Client: The target is a GRAM domain-containing protein from Bacteroidota, perhaps one domain of it. Its sequence is: MSANIREKLEAEKIVKDEPAMWVDSASVMQNGRLILTSKHLVFMLNDAQNAAITIDLDTINAISNETVLVDSNIMSVTYLQYDNVKFSVLNYEDWEKAIEGQRIQPHI
The starting binder is a 70-residue minibinder: MKFSSEEMAEYIYNIAKFADELPEFALKMIENMLKSTSPEVKEGLEIIRGNPKKKEFFEKVVKAIEEARQ

Predicted complex (target, then binder):
Amino acid sequence: MSANIREKLEAEKIVKDEPAMWVDSASVMQNGRLILTSKHLVFMLNDAQNAAITIDLDTINAISNETVLVDSNIMSVTYLQYDNVKFSVLNYEDWEKAIEGQRIQPHI
Amino acid sequence: MKFSSEEMAEYIYNIAKFADELPEFALKMIENMLKSTSPEVKEGLEIIRGNPKKKEFFEKVVKAIEEARQ
């Protein structure tokens, strides 16, 4: 009936798995891990058995760095047309390239 | 999301507060911000260092970064 998120992630190819923070505002942040697989971008709170956020890569509309905050490395992800989450990550450009690489898989 | 200098100060300080839980992440993020040329980051750091309640703790984090560099 149920499969834990860890088993699902291990069945997918894990591409990147790093510490990160979920950013709601400058004063509201939660630490955890950001995990990229072949199909999903997942944020897990520390000690959680379940993902706090799961994003299907196919639903992502845009990924951007907060331009005024270039050195902040805040990755903004817009998905499902109107949903948005922000993550504080170690290196925005590395994350952007990794996610785009999974979203734009060549079939040629 | 655009941060004012005051919001940037809160963001930086909140990252520093996680240094005990996520030391490699927090220290690297703060180290990068200490090197920043962004006016908002520089002003945010000055706001932290001008706040007596936050300054002492923040400077401990900065010292930990300096010790890790050696």
């Amino acid at each position: 009936m149920s499969a834990n998120i860890r088993e699902k992630l291990e069945a997918e190819k894990i591409v990147k798995d790093e510490p990160a923070m979920w950013v709601d505002s400058a004063s509201v942040m939660q630490n955890g891990r950001l995990i990229l697989t072949s199909k999903h971008l997942v944020f897990m709170l520390n000690d959680a058995q379940n993902a706090a956020i799961t994003i299907d890569l196919d639903t992502i509309n845009a990924i951007s760095n907060e331009t005024v905050l270039v050195d902040s490395n805040i990755m903004s992800v817009t998905y499902l047309q109107y949903d948005n989450v922000k993550f504080s990550v170690l290196n925005y450009e590395d994350w952007e390239k990794a996610i785009e690489g999974q979203r734009i898989q060549p079939h040629i | 999301m655009k941060f004012s200098s005051e919001e940037m100060a809160e963001y930086i300080y909140n990252i520093a507060k996680f240094a005990d839980e996520l030391p490699e992440f927090a220290l690297k993020m703060i180290e990068n911000m200490l090197k920043s040329t962004s006016p908002e980051v520089k002003e945010g750091l000055e706001i932290i260092r001008g706040n007596p309640k936050k300054k002492e703790f923040f400077e401990k984090v900065v010292k930990a970064i300096e010790e890790a560099r050696q």
Where do the two meet?

Consultant: On the target, strand residues Pro19, Ala20, Met21, Asn31 and Ser88 form much of the site, along with Ala26, Leu69, Val89 and Leu90 in loops and Asp71 and Ser72 in a helix. It is largely nonpolar, with some polar groups at its rim. The binder covers it with its N-terminal loop, its first two helices and the loops that follow them. Every structure here is a model, and every effect on binding comes from a computed interface score, not an experiment.

Client: The first variant carries Lys35Gln and Lys53Ile. Lys35 is in the binder's helix 2 and Lys53 in helix 4, and neither has a steady contact with the target. What happens?

Consultant: Predicted binding is essentially unchanged, so the parent stays as it is. Gln35 and Ile53 don't reach the target either, which probably explains the small effect.

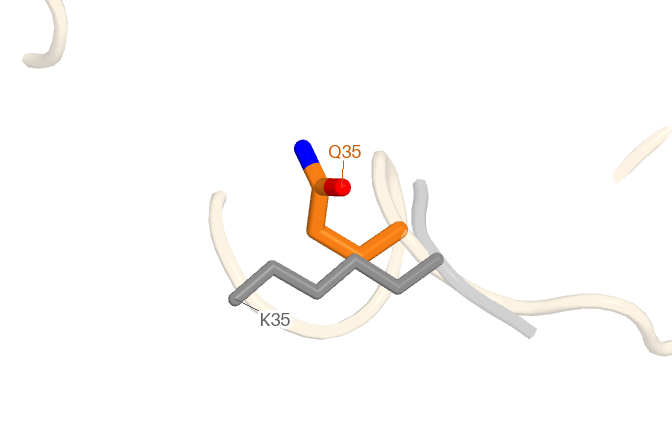
Lys35Gln, with the old side chain in gray and the new one in orange; no target residue, which would be blue, is close enough to be drawn. Dashes in these pictures mark polar contacts in a single prediction; the discussion ignores those that don't recur across predictions.

Client: Next, Phe3Ile, Asn14Ala and Met29Val together. Phe3, in the N-terminal loop, packs against target Ala26 and Ile74. Asn14, in helix 1, hydrogen-bonds to the backbone of Ala26, and Met29, in helix 2, lies against Leu90.

Consultant: Predicted binding is greatly reduced, and the parent is kept. The model settles on no reliable pose, so new contacts can't be read. Alanine can't make asparagine's side-chain hydrogen bond, and the other two substitutions trim nonpolar bulk; any of these losses may contribute.

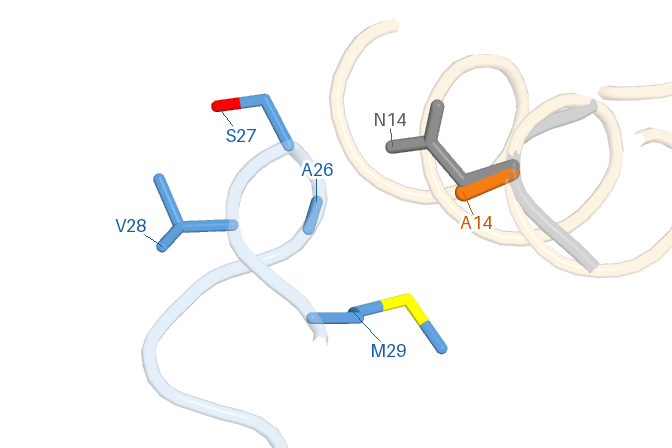
Asn14Ala laid onto the parent's pose, with target residues Ala26, Ser27, Val28 and Met29.

Client: What about Met1His with Phe3Ile? Met1 packs on target Val23, Glu66 and Lys86, and its backbone hydrogen-bonds to Glu66. Phe3 sits on Ala26 and Ile74, as before.

Consultant: This pair is predicted to impair binding clearly, and the parent stands. Again there is no dependable pose. A likely factor is the loss of nonpolar surface at both positions, since histidine is more polar than methionine and isoleucine lacks phenylalanine's ring. The two effects can't be separated.

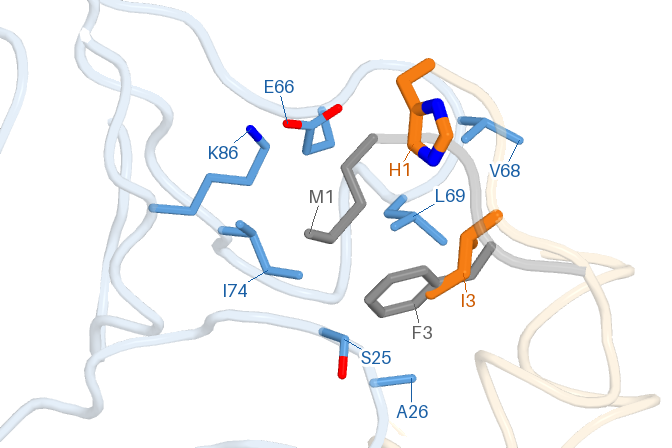
Met1His and Phe3Ile laid onto the parent's pose, near target residues Ala26, Glu66, Leu69, Ile74 and Lys86.

Client: Now Glu10Leu, Phe25His and Glu40Ser. Glu10, in helix 1, packs on target Ala26. Phe25, in helix 2, covers Pro19, Ala20, Met21, Ser88, Val89 and Leu90. Glu40, in helix 3, has no steady contact.

Consultant: Predicted binding drops by a large margin, so none of the three is carried forward. The pose is too uncertain to show what replaces the old contacts. Histidine is aromatic but smaller and more polar than phenylalanine, so it may suit that nonpolar patch poorly.

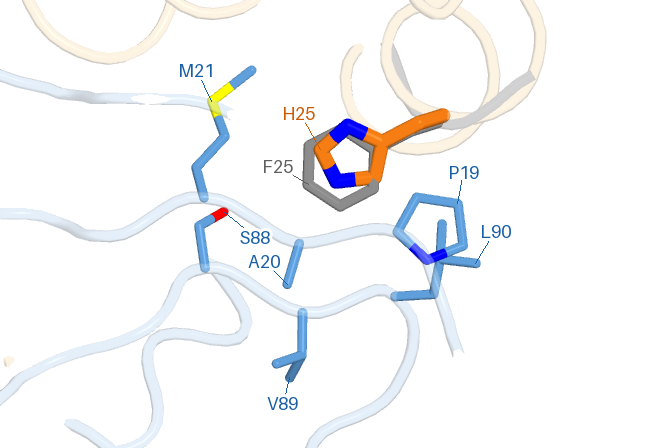
Phe25His laid onto the parent's pose, with target residues Pro19, Ala20, Met21, Ser88, Val89 and Leu90.

Client: Consider Ile15Leu, Glu21Gln and Lys28Arg. Ile15, in helix 1, only grazes target Met21, Met29 and Ser88. Glu21, at the end of that helix, hydrogen-bonds to Asn31, and Lys28, in helix 2, packs on Leu90.

Consultant: Predicted binding is reduced, and the parent remains. All three replacements resemble the originals, and without a trustworthy pose the contacts don't explain the drop or show which substitution matters.

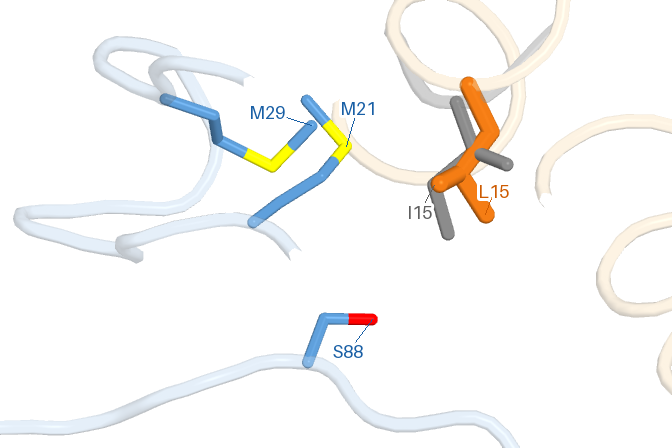
Ile15Leu, with target residues Met21, Met29 and Ser88.

Client: Lys2Ile and Phe25Arg come next. Lys2, in the N-terminal loop, packs on target Val68. Phe25 still spans the patch from Pro19 to Met21 and from Ser88 to Leu90.

Consultant: The variant is predicted to impair binding severely, so the parent is retained. No confident arrangement emerges. Placing arginine's positive charge against a mostly nonpolar patch is a plausible cause, though Lys2Ile changes at the same time.

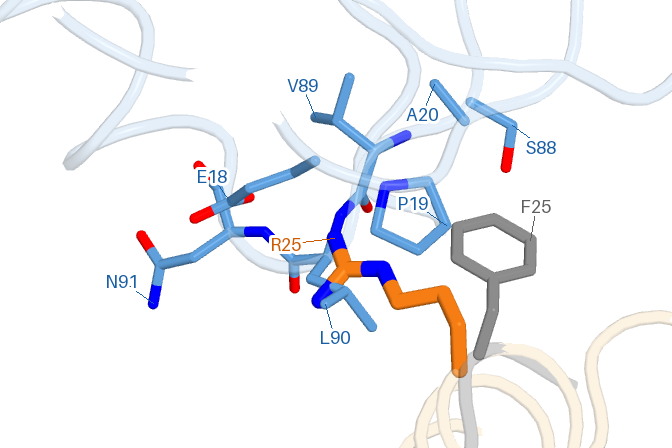
Phe25Arg laid onto the parent's pose, near target residues Pro19, Ala20, Ser88, Val89 and Leu90.

Client: Phe25Arg appears again, this time with Glu10Thr and Glu40Tyr. In the parent, Glu10 touches target Ala26, Phe25 covers its nonpolar patch, and Glu40 has no steady contact.

Consultant: Predicted binding is again reduced, though less drastically than in the previous variant, and the parent is unchanged. The pose is unreliable once more. The charge at position 25 could be at fault here too, but the companions differ, so the gap between the two results has no clear explanation.

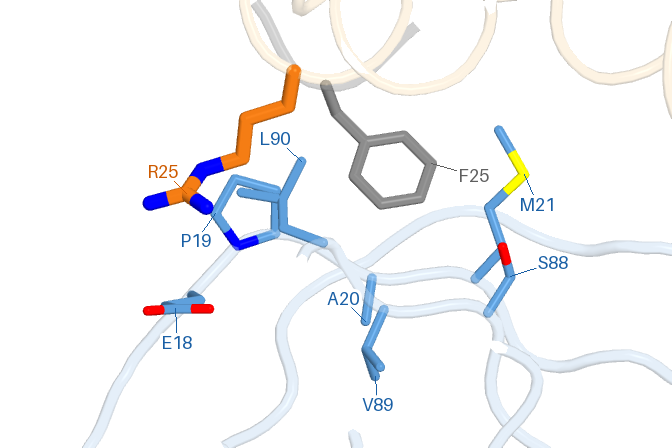
Phe25Arg, from the variant with Glu10Thr and Glu40Tyr, laid onto the parent's pose beside target residues Pro19, Ala20, Met21, Val89 and Leu90.

Client: How does Phe3Ile fare with Met8Leu and Asn32Leu? Phe3 packs on target Ala26 and Ile74, Met8 in helix 1 just brushes Leu69, and Asn32 in helix 2 has no steady contact.

Consultant: It fares worse than the parent, with predicted binding plainly reduced, and is set aside. The new contacts can't be trusted. Losing the ring at position 3 may contribute, as Met8 and Asn32 have little contact to lose, but the three changes are not isolated.

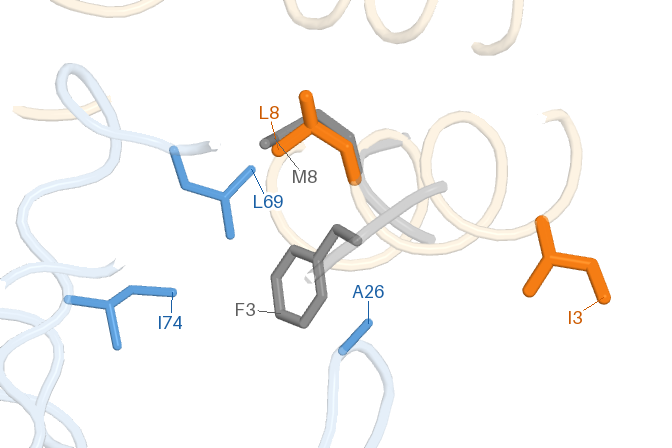
Phe3Ile and Met8Leu laid onto the parent's pose, with target residues Ala26, Leu69 and Ile74.

Client: The next variant has Glu21Pro, Phe25Ile and Ser36Met. Glu21 hydrogen-bonds to target Asn31, Phe25 covers the patch around Ala20 and Leu90, and Ser36, in the loop after helix 2, hydrogen-bonds to Asp71 and packs on it.

Consultant: Predicted binding falls a long way, and the parent stays. No reliable pose forms. Proline and methionine can't make the side-chain hydrogen bonds of the residues they replace, and isoleucine has no ring, so several losses may add up.

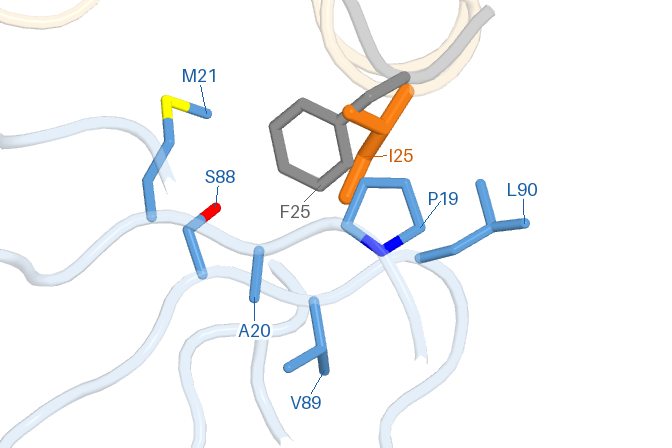
Phe25Ile, with target residues Pro19, Ala20, Met21, Ser88, Val89 and Leu90.

Client: Glu21Asp and Leu22Asn are neighbours. Glu21 hydrogen-bonds to target Asn31, while Leu22, in the loop after helix 1, packs on Pro19 and Asn31.

Consultant: Predicted binding is about the same, so the parent is not replaced. Here the pose is readable. The backbone of Asp21 now hydrogen-bonds to Asn46, and Asn22 hydrogen-bonds to Asn31 and to the backbone of Ala20. These new polar contacts may offset the nonpolar packing lost from Pro19.

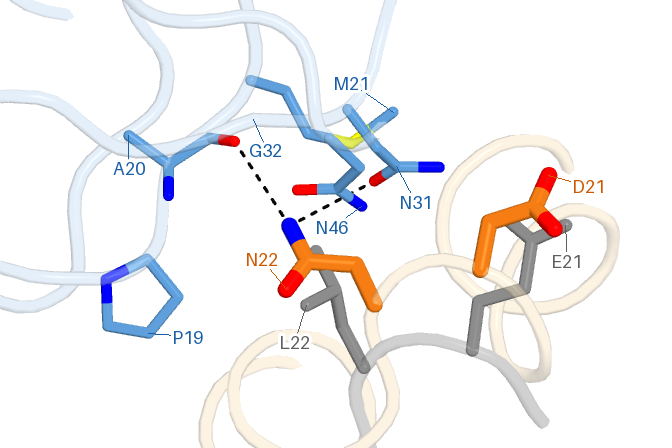
Leu22Asn and Glu21Asp, with target residues Pro19, Ala20, Met21, Asn31 and Asn46.

Client: Then Phe18Ala with Asn32Gln. Phe18, in helix 1, packs on target Met21 and Asn31. Asn32 has no steady contact.

Consultant: Predicted binding is greatly improved, and both substitutions pass into the new parent. Ala18 still packs on Met21 but no longer on Asn31, and Gln32 lightly touches Asn73 and Leu90. The contact list alone doesn't explain so large a gain. The smaller alanine may relieve crowding, but the pair was not split.

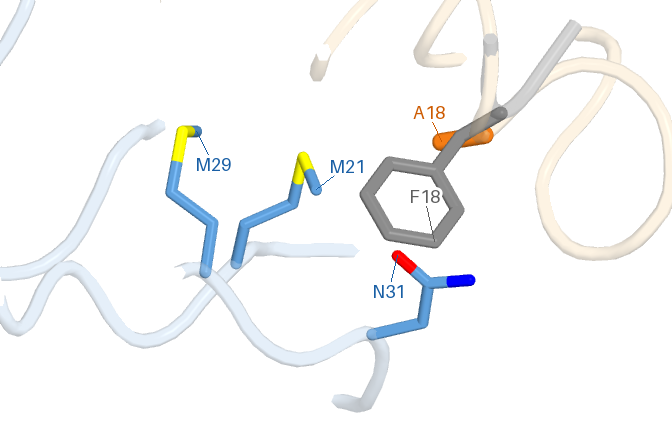
Phe18Ala, with target residues Met21, Met29 and Asn31.

Client: On that parent, Leu22Met, Met33Leu and Glu40Thr are tried. Leu22 now packs on target Asn31, Met33 in helix 2 grazes Asp71, and Glu40 grazes Leu69.

Consultant: Predicted binding is improved again, and all three join the parent. Met22 packs on both Pro19 and Asn31, and Glu21 now packs on Asn31 as well. Leu33 and Thr40 have no steady contact. Methionine's longer, flexible side chain may account for the added reach, though the gain belongs to the set.

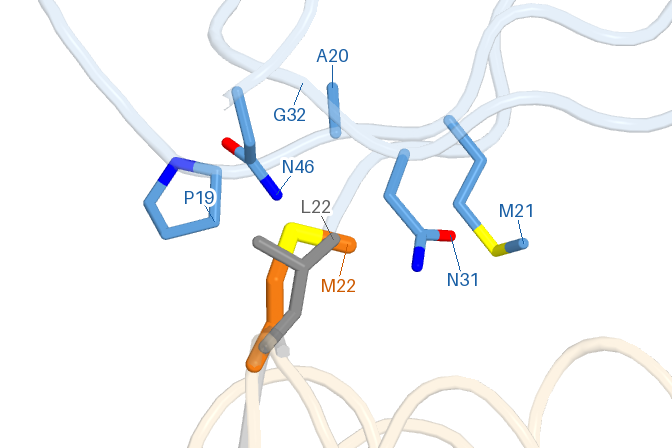
Leu22Met, with target residues Pro19, Ala20, Met21, Asn31 and Asn46.

Client: What do Met22His and Phe25Asp do? Met22 packs on target Pro19 and Asn31, and Phe25 on the nonpolar patch from Pro19 to Leu90.

Consultant: Together they are predicted to impair binding severely, and the parent is kept. The pose is no longer reliable. Aspartate is small and negatively charged, so it probably can't replace phenylalanine on that patch, while histidine's share of the loss is unknown.

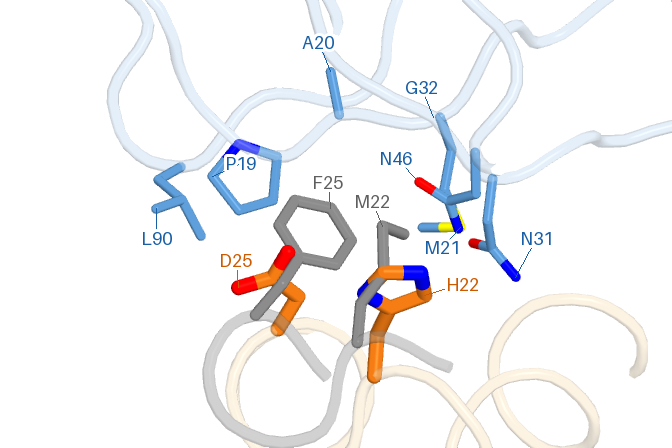
Phe25Asp and Met22His, with target residues Pro19, Ala20, Met21, Asn31 and Leu90.

Client: Next come Glu21Tyr, Met29Val and Ser38Tyr. Glu21 hydrogen-bonds to target Asn31 and Asn46 and packs on Asn31. Met29 packs on Val89 and Leu90. Ser38, in the loop before helix 3, has no steady contact.

Consultant: Predicted binding is reduced, so the parent holds. Tyr38 does gain packing on Leu69, Val70 and Asp71, but Tyr21 only grazes the two asparagines and Val29 only grazes Val89 and Leu90. The new contacts apparently don't repay the weakened ones, perhaps partly because valine is shorter than methionine.

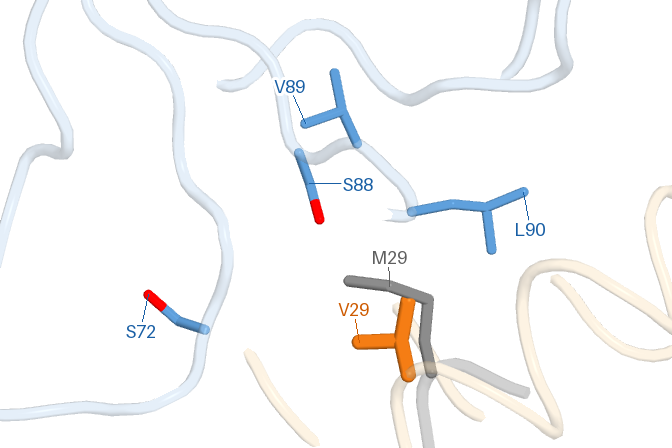
Met29Val, with target residues Ser72, Ser88, Val89 and Leu90.

Client: And Glu10Asp, Lys53Ile and Ile65Val? Glu10 packs on target Ala26, while Lys53 and Ile65, both in helix 4, have no steady contact.

Consultant: Predicted binding is practically unchanged, and the parent is not updated. Asp10 packs on Ala26 and Ser27, and the helix 4 residues still have no steady contact. Glu21 loses its packing on Asn31. Aspartate keeps glutamate's charge, which fits the small effect.

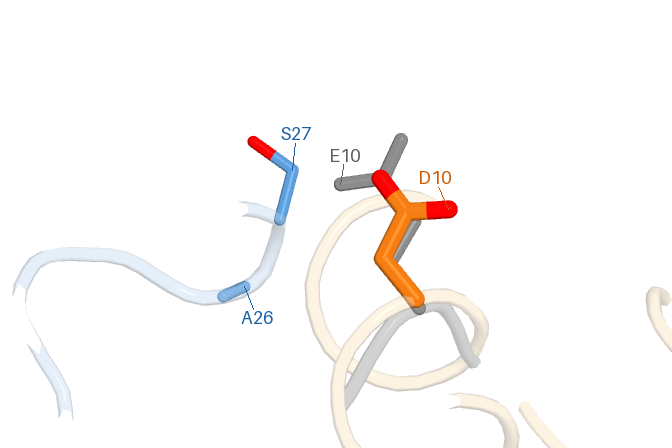
Glu10Asp, with target residues Ala26 and Ser27.

Client: Another variant combines Ala18Leu, Phe25Gly and Ser36Asn. Ala18 packs on target Met21, Phe25 covers its six-residue patch, and Ser36 now only grazes Asp71.

Consultant: Predicted binding is greatly reduced, and the parent remains. The whole pose shifts. Leu18 packs on Asn31 instead of Met21, Gly25 barely meets Leu90, and Asn36 grazes Leu69. Met1 and Phe3 gain contacts, but Glu10, Tyr11 and Asn14 lose theirs with Ala26. Glycine has no side chain to fill phenylalanine's place, a likely contributor.

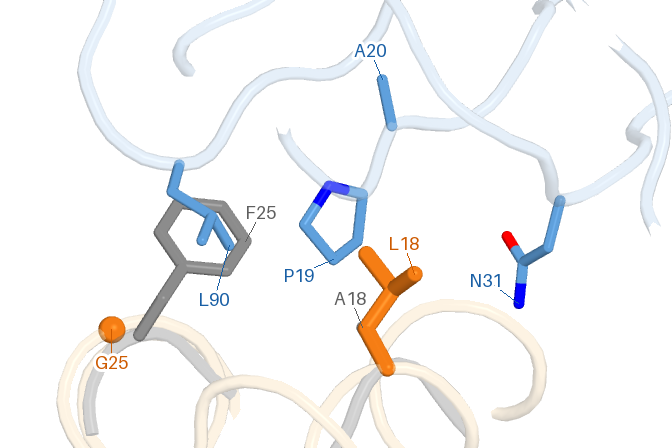
Phe25Gly and Ala18Leu, with the old binder laid onto the new pose, near target residues Pro19, Ala20, Asn31 and Leu90.

Client: One more: Glu7Gln, Phe25Met and Gln32Ser. Glu7, in helix 1, packs on target Ala26, Phe25 on its usual patch, and Gln32 hydrogen-bonds to Asn73.

Consultant: Predicted binding is reduced, and the parent stays. Gln7 keeps its contact with Ala26. Met25 holds Pro19, Ala20 and Val89 but loses Met21, Ser88 and Leu90, and Ser32 has no steady contact. Methionine is nonpolar but not aromatic, so it may cover the patch less fully; the shorter Ser32 may also matter.

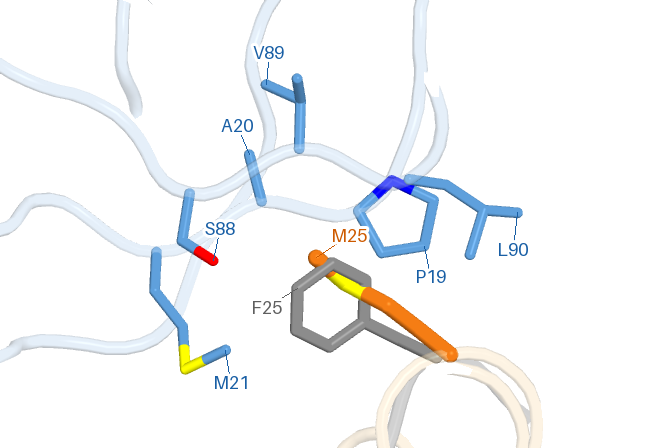
Phe25Met, with target residues Pro19, Ala20, Met21, Ser88, Val89 and Leu90.

Client: Which design stands at the end?

Consultant: The parent carrying Phe18Ala, Leu22Met, Asn32Gln, Met33Leu and Glu40Thr, whose binding is predicted to be far better than the starting binder's.
Final binder: MKFSSEEMAEYIYNIAKAADEMPEFALKMIEQLLKSTSPTVKEGLEIIRGNPKKKEFFEKVVKAIEEARQ

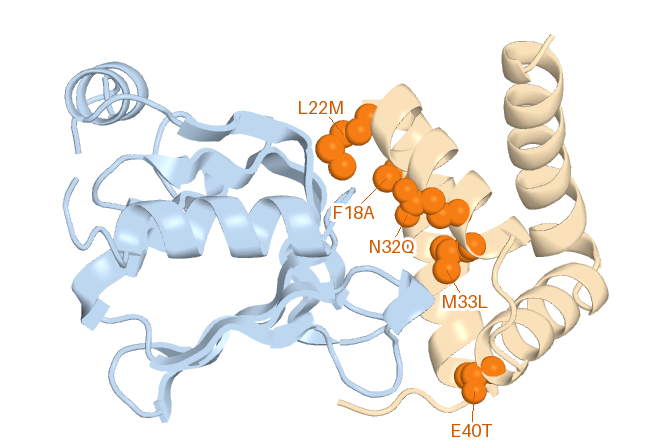
The whole final complex, with the target in pale blue, the binder in pale orange and the side chains that differ from the start as orange spheres.

Client: So what does this target want from a binder?

Consultant: The predictions favor a large aromatic at position 25, against target Pro19, Ala20, Met21, Ser88, Val89 and Leu90. Histidine, arginine, isoleucine, aspartate, glycine and methionine all accompany reduced predicted binding there, though always alongside other changes. Phenylalanine at position 3 and methionine at 29 also look worth keeping, with the same doubt.

Near target Asn31, position 21 seems to suit an acid: aspartate is tolerated, while variants with glutamine, proline or tyrosine do worse. Position 22 accepts asparagine and does well with methionine, in each case with partners. Small alanine at 18 belongs to the most improved pair, and leucine there accompanies a shifted pose. Asn14 and Gln32 offer hydrogen bonds to Ala26 and Asn73 that are sensible to preserve, though neither is tested alone.

What to avoid, then, is charge or lost bulk at position 25, and trading established contacts for new ones elsewhere. Positions 35, 53 and 65, away from the target, tolerate the changes tried.